# Dressing a winged helix-turn-helix: an antibody against an *Amycolatopsis* protein

## The surface the antibody covers

The target is a winged helix-turn-helix protein from *Amycolatopsis*, and the sequence used here may be only one domain of it. This fold is best known from DNA-binding proteins. The binder is an antibody Fv, a VH and VL pair, and it sits over a mostly greasy patch where two helical stretches and their neighbouring loops come together. Acidic side chains stud one side of that patch.

Target: MQITITPPLAPEDRLFLEDAAEGGALAHRARIVLLAAEGMAVKDIVTTLGVSKPTVILWRKRYAAEGIAGLADRPKPGRPRRVRPVVP

Starting binder: VH: QVQLQQSGAELARPGASVKLSCKATGYDFTKHYIQWVKQRPGQGMEWIGAIFALLDLIRYTQKFKGKATLTADKSSSTAFMQLRSLASEDSAVYYCARLEYPPRRNDGDYWGQGTTLTVSS VL: QAVVTQESALTTSPGETVTLTCRSSTGAAITLLYTNWVQEKPDHLFTGLIGGNTNRFPGVPARFSGSLIGDKAALTITGAQTEDEAIYFCALFLRNRPVFGGGTKLTVL

The predicted pose of the binder on its target:
Amino acid sequence: MQITITPPLAPEDRLFLEDAAEGGALAHRARIVLLAAEGMAVKDIVTTLGVSKPTVILWRKRYAAEGIAGLADRPKPGRPRRVRPVVP
Amino acid sequence: QVQLQQSGAELARPGASVKLSCKATGYDFTKHYIQWVKQRPGQGMEWIGAIFALLDLIRYTQKFKGKATLTADKSSSTAFMQLRSLASEDSAVYYCARLEYPPRRNDGDYWGQGTTLTVSS
Amino acid sequence: QAVVTQESALTTSPGETVTLTCRSSTGAAITLLYTNWVQEKPDHLFTGLIGGNTNRFPGVPARFSGSLIGDKAALTITGAQTEDEAIYFCALFLRNRPVFGGGTKLTVL
């Protein structure tokens, strides 16, 4: 038997997550949270959405910690780039 | 102290558009919902929609899709509602308010003072 | 569409306990819903009172309390004061969106 910690789903978050899940930049994150709130195990979310297990765990964890604000992109460490001189 | 300051009263003609503003201070504007509510005398309160600026998540009541457009400017901590194709039934007081989920009870709801819109021929 | 029903008007006296109620036409959903209560005073002064059925917002007087009673959400004012004369709205967070009740006009005589 799988025992999962399902993050609580705020009622107002459901309103927005259902809209976000229809498509757009946040769709897979929203779908992960909605399915987890329905009690779906991580393995089943992986196969249902075609996303990686680390991805499912990430977004569940962020939602549980920060609510809907946790679904935002975070600044990524910058990669070194060749910087062309900018003429002032 | 959390405060929502709404723009001043508007007088408009039928068919015009208006853009109402709601400036938030005293908290992280982008991490809370701003809802918009319409109140007409004898008509009670109608929920128009809400926006979560950090994620650009927007929800409308079906009646107001196409009538209202919600936007936000994160740099000025200001939410906006544009109403188009104004008609007499759009005459009302419009409120913005912080919409809060109660399990995080320390945040609370806060309401703006309202903006009166009058649509007259 | 779910309808949220409140008493249209109630009258009380200073010092009395009064209970305002709020219910959905779908009754069974109230035990799983979140209810917010908001007060409207003259000149469009709106003050949030209660969230999550029972959680009093910061700065709200302790005489205000929220509860669930049967199939209804309830706002109780214990020891009503003349300044409590106002219109009280509930909003139920139903499956698709929050829905406001019609409001209860509370008179304190």

Residues are numbered sequentially along each chain as shown, not by an antibody scheme.

On the target, P11, E12, D13, L15, F16, D19 and L26 form one side of the site, and I68, A69, L71 and A72 form the other. In the starting design, VH does most of the work. From CDR-H2, F52, L54, L55 and L57 cover the nonpolar ground, while R59 forms a salt bridge with target D19. From CDR-H1, K31 lies against A69, and Y33 hydrogen-bonds to D13 while resting on E12, F16 and I68. From CDR-H3, Y101 covers A10, P11 and E12, and the R104 side chain hydrogen-bonds to the backbone of E66. VL adds Y34 and F93 near P11.

The structures are models, and so are the verdicts: each effect on binding is a computational judgement, drawn from how a structure prediction model rated the interface, and not a laboratory measurement.

## CDR-H2, CDR-H3 and the first helix

Trial 1 combines VH R59F, VL Y34V and VL R97Q. So, the variant versus the incumbent: they are predicted to bind about the same, and the incumbent stays. At the end of CDR-H2, F59 still covers target L15 and F16 but gives up the salt bridge with D19. V34 keeps its contact with P11, and Q97 grazes L15 just as R97 did. Meanwhile VH R104 gains hydrogen bonds to the backbone of Y63 and A64, which may offset the lost charge pairing.

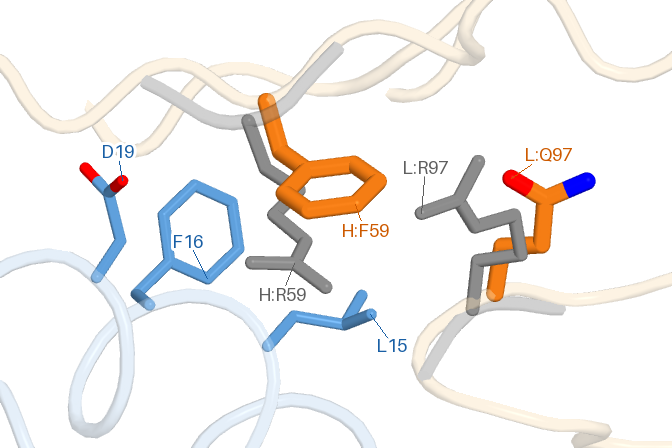
Close-up of VH R59F and VL R97Q with target residues L15, F16 and D19; the old side chains are gray, the new ones orange and the target's residues blue. These views use one predicted model apiece and draw its polar contacts as dashes; the text follows the consensus of the predictions, so the two can differ.

Trial 2 makes one edit in CDR-H3, VH R104F. Should it be adopted, the target is predicted to be held far more weakly, so the incumbent stays. R104 uses its side chain to hydrogen-bond to the backbone of target E66. Phenylalanine cannot make that bond, and the model finds no dependable placement for it here. The loss of a polar, charged group is the likely reason.

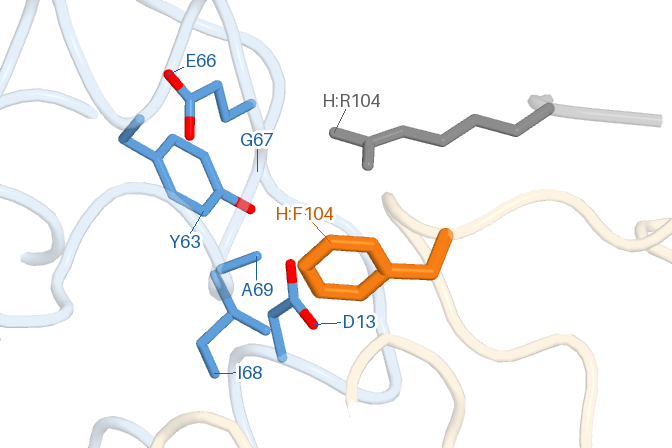
Close-up of VH R104F, laid onto the earlier design's pose, with target residues D13, Y63, E66, G67, I68 and A69.

Trial 3 brings together VH L57I, VH Y101I and VL Y34P. Annotation for the binder: this set is predicted to make it bind the target far worse, and it is not carried forward. In the incumbent, L57 rests on F16 and I68, Y101 covers A10, P11 and E12, and VL Y34 touches P11. None of the three replacements settles into a trustworthy position. Losing the aromatic ring and hydroxyl of Y101 may contribute, but the trial cannot separate the three edits.

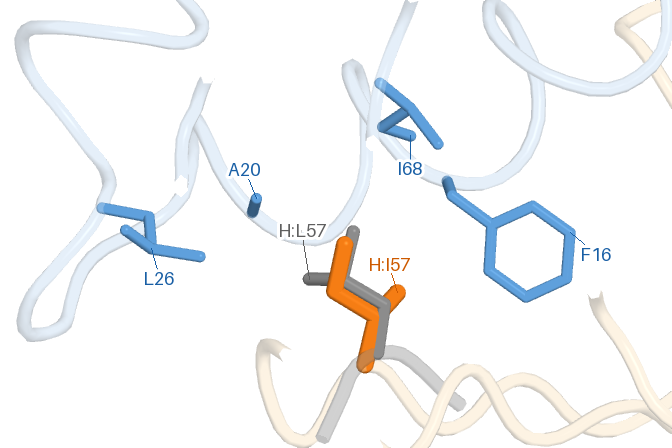
Close-up of VH L57I, laid onto the earlier design's pose, with target residues F16, A20, L26 and I68.

Trial 4 trims a CDR-H2 side chain with VH I58A. Shown here is the binder carrying that edit, which is predicted to outperform the incumbent in binding the target, and it becomes the new incumbent. The contacts do not readily explain the gain. A58 brushes F16 and D19 as lightly as I58 did. Elsewhere, VL N96 now rests on R14, while L57 loses I68 and Y101 loses P11. What can be said is that this position has little direct contact to lose.

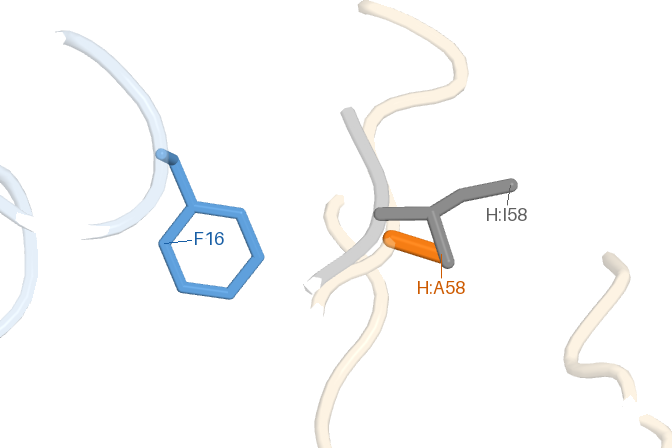
Close-up of VH I58A with target residue F16.

Trial 5 removes a single hydroxyl from CDR-H3 with VH Y101F. Were the binder to take on this edit, the predicted result would be a large loss of binding, so the incumbent keeps its tyrosine. Y101 lies against E12 on the first helix, and F101 has no reliable pose there. Because the two side chains differ only by the hydroxyl, that polar group seems to matter, although the listed contacts do not show what it does.

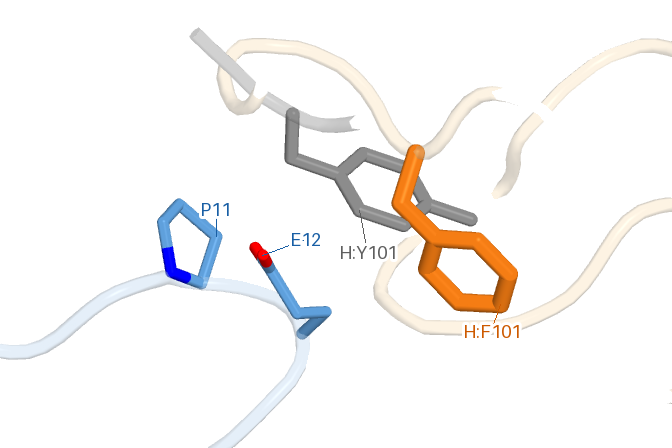
Close-up of VH Y101F with target residues P11 and E12.

## The CDR-H3 tip and CDR-H1

Trial 6 joins VH A58S, VH R104F and VL N96D. Carrying them, the binder is predicted to be improved in binding relative to the incumbent, and all three edits are carried forward. S58 still only grazes F16, and D96 gives up its predecessor's contact with R14. The clearest change is at VH 104, where the arginine was making only glancing contacts and F104 now covers P8, L9, A10 and P11. A nonpolar ring suits that nonpolar stretch. Still, R104F alone fared very badly in the starting design, so its value appears to depend on its surroundings, and the three edits cannot be credited separately.

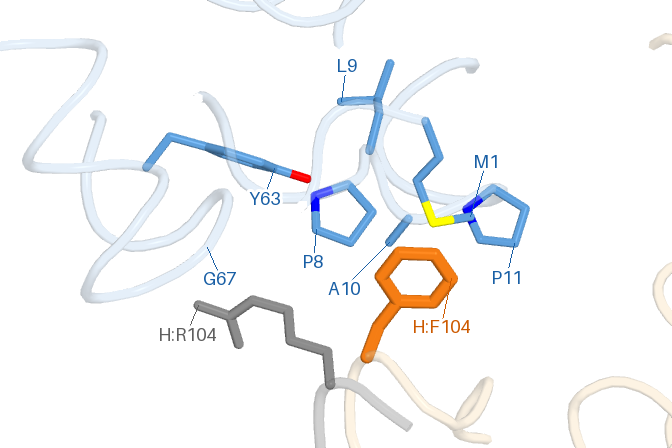
Close-up of VH R104F with target residues M1, P8, L9, A10, P11, Y63 and G67.

Trial 7 pairs a CDR-H1 edit, VH Y33V, with VL D96P and VL R97Y. So, the variant versus the incumbent: the variant is predicted to bind more weakly, and the incumbent stays. V33 still rests on E12 and F16 but cannot make tyrosine's hydrogen bond to D13, and VH R59 also loses its salt bridge with D19. There are gains: Y97 covers L15, VH W47 reaches L15, F52 reaches F16, and R105 forms a salt bridge with E12. The lost polar contacts to the two aspartates may outweigh them, though no single edit is isolated.

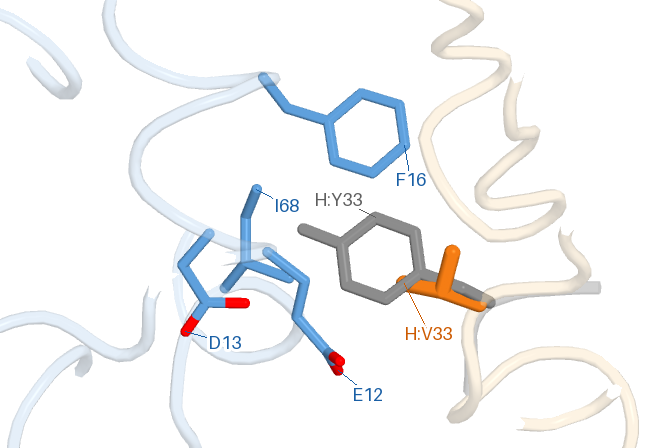
Close-up of VH Y33V with target residues E12, D13, F16 and I68.

## The floor of CDR-H2

Trial 8 makes one edit, VH F52V. Should it be adopted, the target is predicted to be held far more weakly, so F52 stays. The phenylalanine lies across I68 and A69 on the target's second helical stretch. The smaller valine only skims I68 and loses A69. Y33 picks up a contact with I68, but this does not appear to make up for the missing aromatic surface.

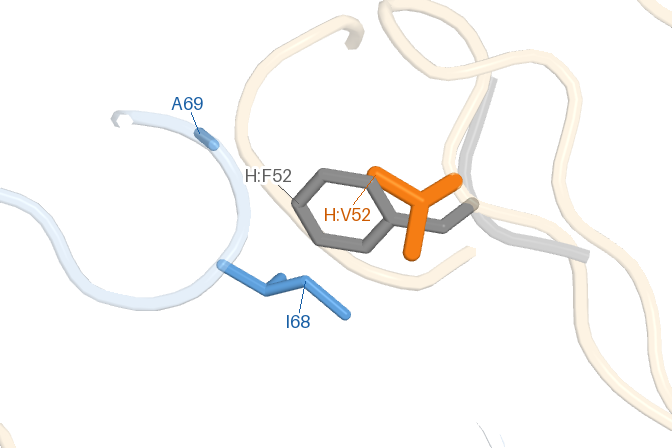
Close-up of VH F52V with target residues I68 and A69.

Trial 9 combines VH A50F, VH L57Y and VH F104M. Annotation for the binder: these edits are predicted to make it bind the target far worse, and the incumbent stands. Y57 does gain hydrogen bonds to D19 and to the backbone of L15, and it keeps its contact with F16. But F50 and M104 make no lasting contact, the whole pose shifts, Y33 loses F16, and L55 loses L26 and L71. The added bulk at position 50 may be part of the problem, but the edits arrive together.

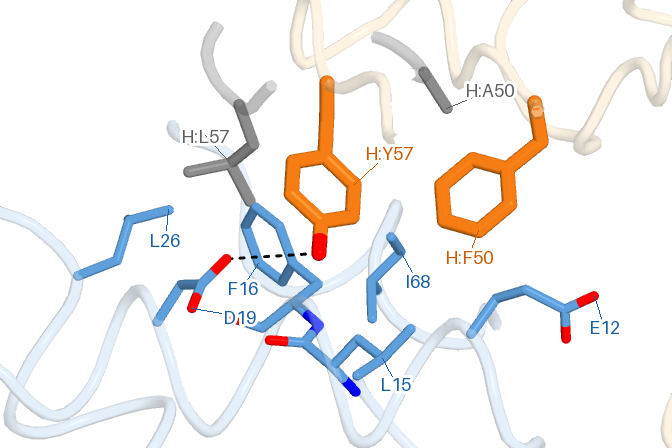
Close-up of VH L57Y and VH A50F with target residues E12, L15, F16, D19, L26 and I68.

Trial 10 goes smaller at the same position with VH A50G. Shown here is the binder carrying that edit, which is predicted roughly to match the incumbent in binding the target; the incumbent stays. G50 only skims F16, where A50 rested on it, and L57 loses its own contact with F16. Y33 gains I68 in return. Alanine's methyl group is small, so removing it probably costs little.

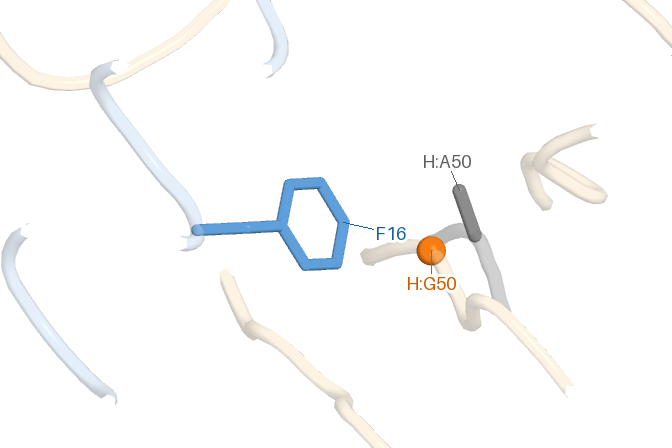
Close-up of VH A50G with target residue F16.

Trial 11 tries VH A50T. Were the binder to take on this edit, the predicted result would be essentially no change in binding, and A50 is kept. T50 still rests on F16. VL D96 gains contact with L15, while R59 loses its packing against D19 and F104 loses P8 and L9. These small gains and losses may simply cancel.

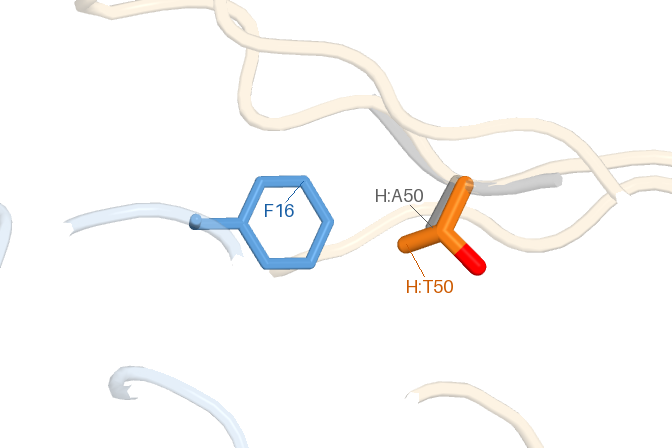
Close-up of VH A50T with target residue F16.

Trial 12 combines VH F52I, VH F104W and VL Y34E. Carrying them, the binder is predicted to be impaired in binding relative to the incumbent, and none is adopted. I52 keeps I68 but loses A69. W104 holds P8 and A10, and adds packing on A64 and a hydrogen bond to that residue's backbone, but it gives up L9 and P11. E34 still touches P11, while VH Y101 loses P11 and VL F93 loses L15. The thinner nonpolar contact may explain the drop, though the share of each edit is unknown.

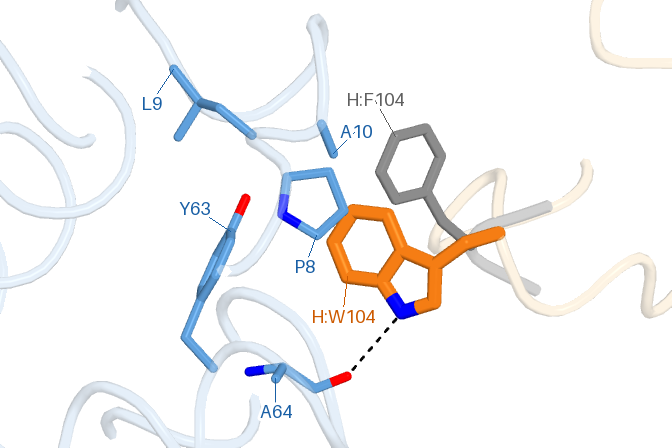
Close-up of VH F104W, with the old binder laid onto the new pose, and target residues P8, L9, A10, Y63 and A64.

Trial 13 places an acid at the same CDR-H2 position with VH F52E. So, the variant versus the incumbent: the variant is predicted to bind far more weakly, and F52 stays. The model cannot place E52 with any assurance. A charged side chain is a poor match for I68 and A69, which offer it only nonpolar surface.

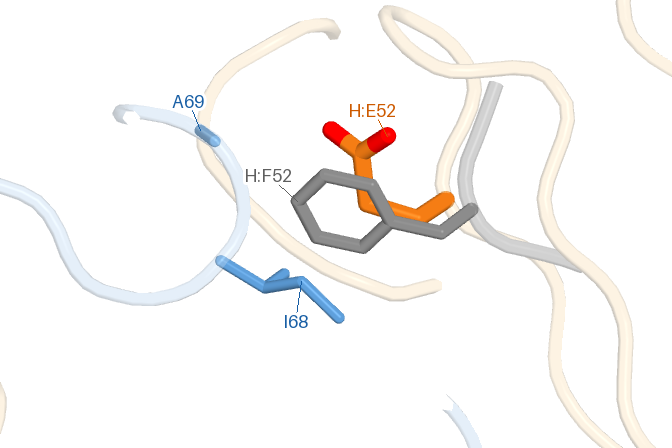
Close-up of VH F52E with target residues I68 and A69.

## Where CDR-H3 meets CDR-L3

Trial 14 joins VH P102S with two CDR-L3 edits, VL F93I and VL R95D. Should they be adopted, the target is predicted to be held more tightly, and all three are carried forward into a new incumbent. S102 now rests on A10, where P102 had no lasting contact, and its backbone hydrogen-bonds to E12. I93 keeps E12 and L15 and adds P11. The backbone of D95 hydrogen-bonds to R14, where R95 merely grazed L15. VH Y101 also gains a backbone hydrogen bond to E12, though it loses P11. The additional hydrogen bonds plausibly help, but the edits are not tested apart.

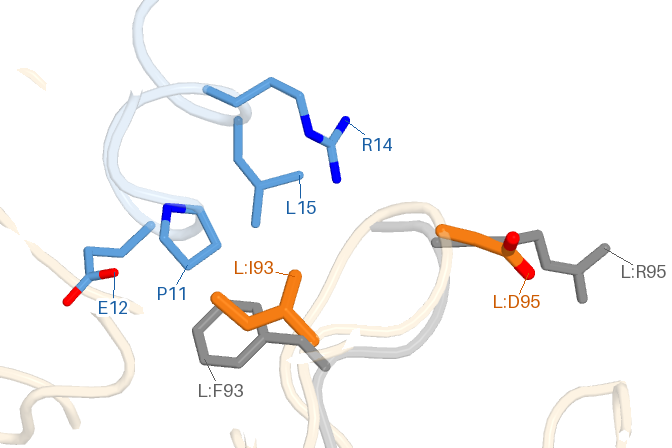
Close-up of VL F93I and VL R95D with target residues P11, E12, R14 and L15.

## VH position 52 and the second helical stretch

Trial 15 enlarges the aromatic side chain with VH F52W. Annotation for the binder: this edit is predicted to make it bind the target far worse, and the incumbent is unchanged. F52 lies on I68 and A69, whereas W52 finds no dependable place against them. Tryptophan is aromatic too, so its greater size is the likelier difficulty.

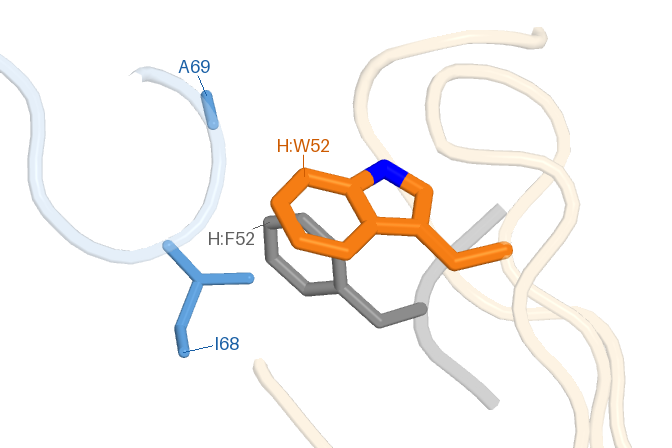
Close-up of VH F52W with target residues I68 and A69.

## The complete design

The best design overall is the one that emerges from trial 14. Relative to the start it carries I58S, P102S and R104F in VH, and F93I, R95D and N96D in VL. It is predicted to bind far better than the starting design, with a confidently modelled interface.

Final binder: VH: QVQLQQSGAELARPGASVKLSCKATGYDFTKHYIQWVKQRPGQGMEWIGAIFALLDLSRYTQKFKGKATLTADKSSSTAFMQLRSLASEDSAVYYCARLEYSPFRNDGDYWGQGTTLTVSS VL: QAVVTQESALTTSPGETVTLTCRSSTGAAITLLYTNWVQEKPDHLFTGLIGGNTNRFPGVPARFSGSLIGDKAALTITGAQTEDEAIYFCALILDDRPVFGGGTKLTVL

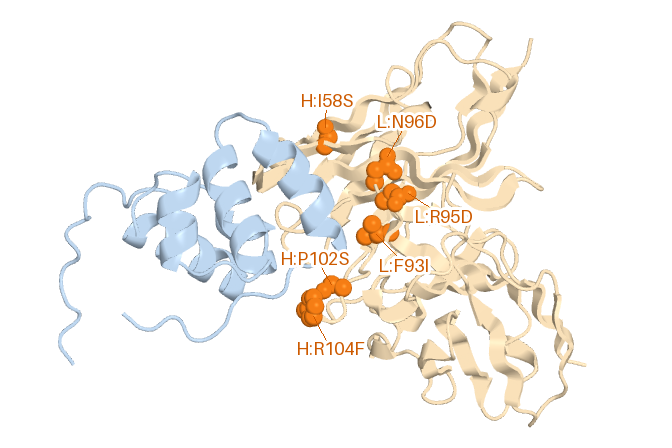
The whole final complex, with the target pale blue, the binder pale orange, and the side chains that differ from the start shown as orange spheres.

## What this target wants from a binder

The predictions favor a nonpolar CDR-H2 floor with a well-sized aromatic at its centre. VH F52, on I68 and A69, is the clearest case: valine, glutamate and tryptophan each fare far worse alone, and isoleucine appears in a weaker combination. Around it, L54 and L55 cover A69, A72, L26, I68 and L71, but neither was varied. L57 rests on F16 and L26, and both replacements came in much weaker sets, so keeping leucine is sensible but not proven.

Next to that floor, small side chains are favored. At VH 50, glycine and threonine do about as well as alanine, while phenylalanine appears only in a failing combination. At VH 58, alanine improves on isoleucine by itself, and serine is accepted alongside other edits.

Over the first helix, the predictions favor tyrosine at VH 101, since losing only its hydroxyl is very costly. Y33, with its hydrogen bond to D13, looks worth keeping, though its one replacement came with other edits. R59 pairs with D19, yet a set containing phenylalanine there held level, so that charge looks useful but not essential.

VH 104 depends on context. Phenylalanine fails alone in the starting design but belongs to the best one, where it covers P8 and A10. Sets with methionine or tryptophan there do worse. In VL, I93 on P11, E12 and L15, and D95 with its backbone bond to R14, arrive together with VH S102, so they are best treated as a group. Y34 touches P11, and none of its replacements came in a set that improved on it.

What to avoid, on these predictions, is charge or a change of size at VH 52, loss of the hydroxyl at VH 101, and, more tentatively, bulk at VH 50.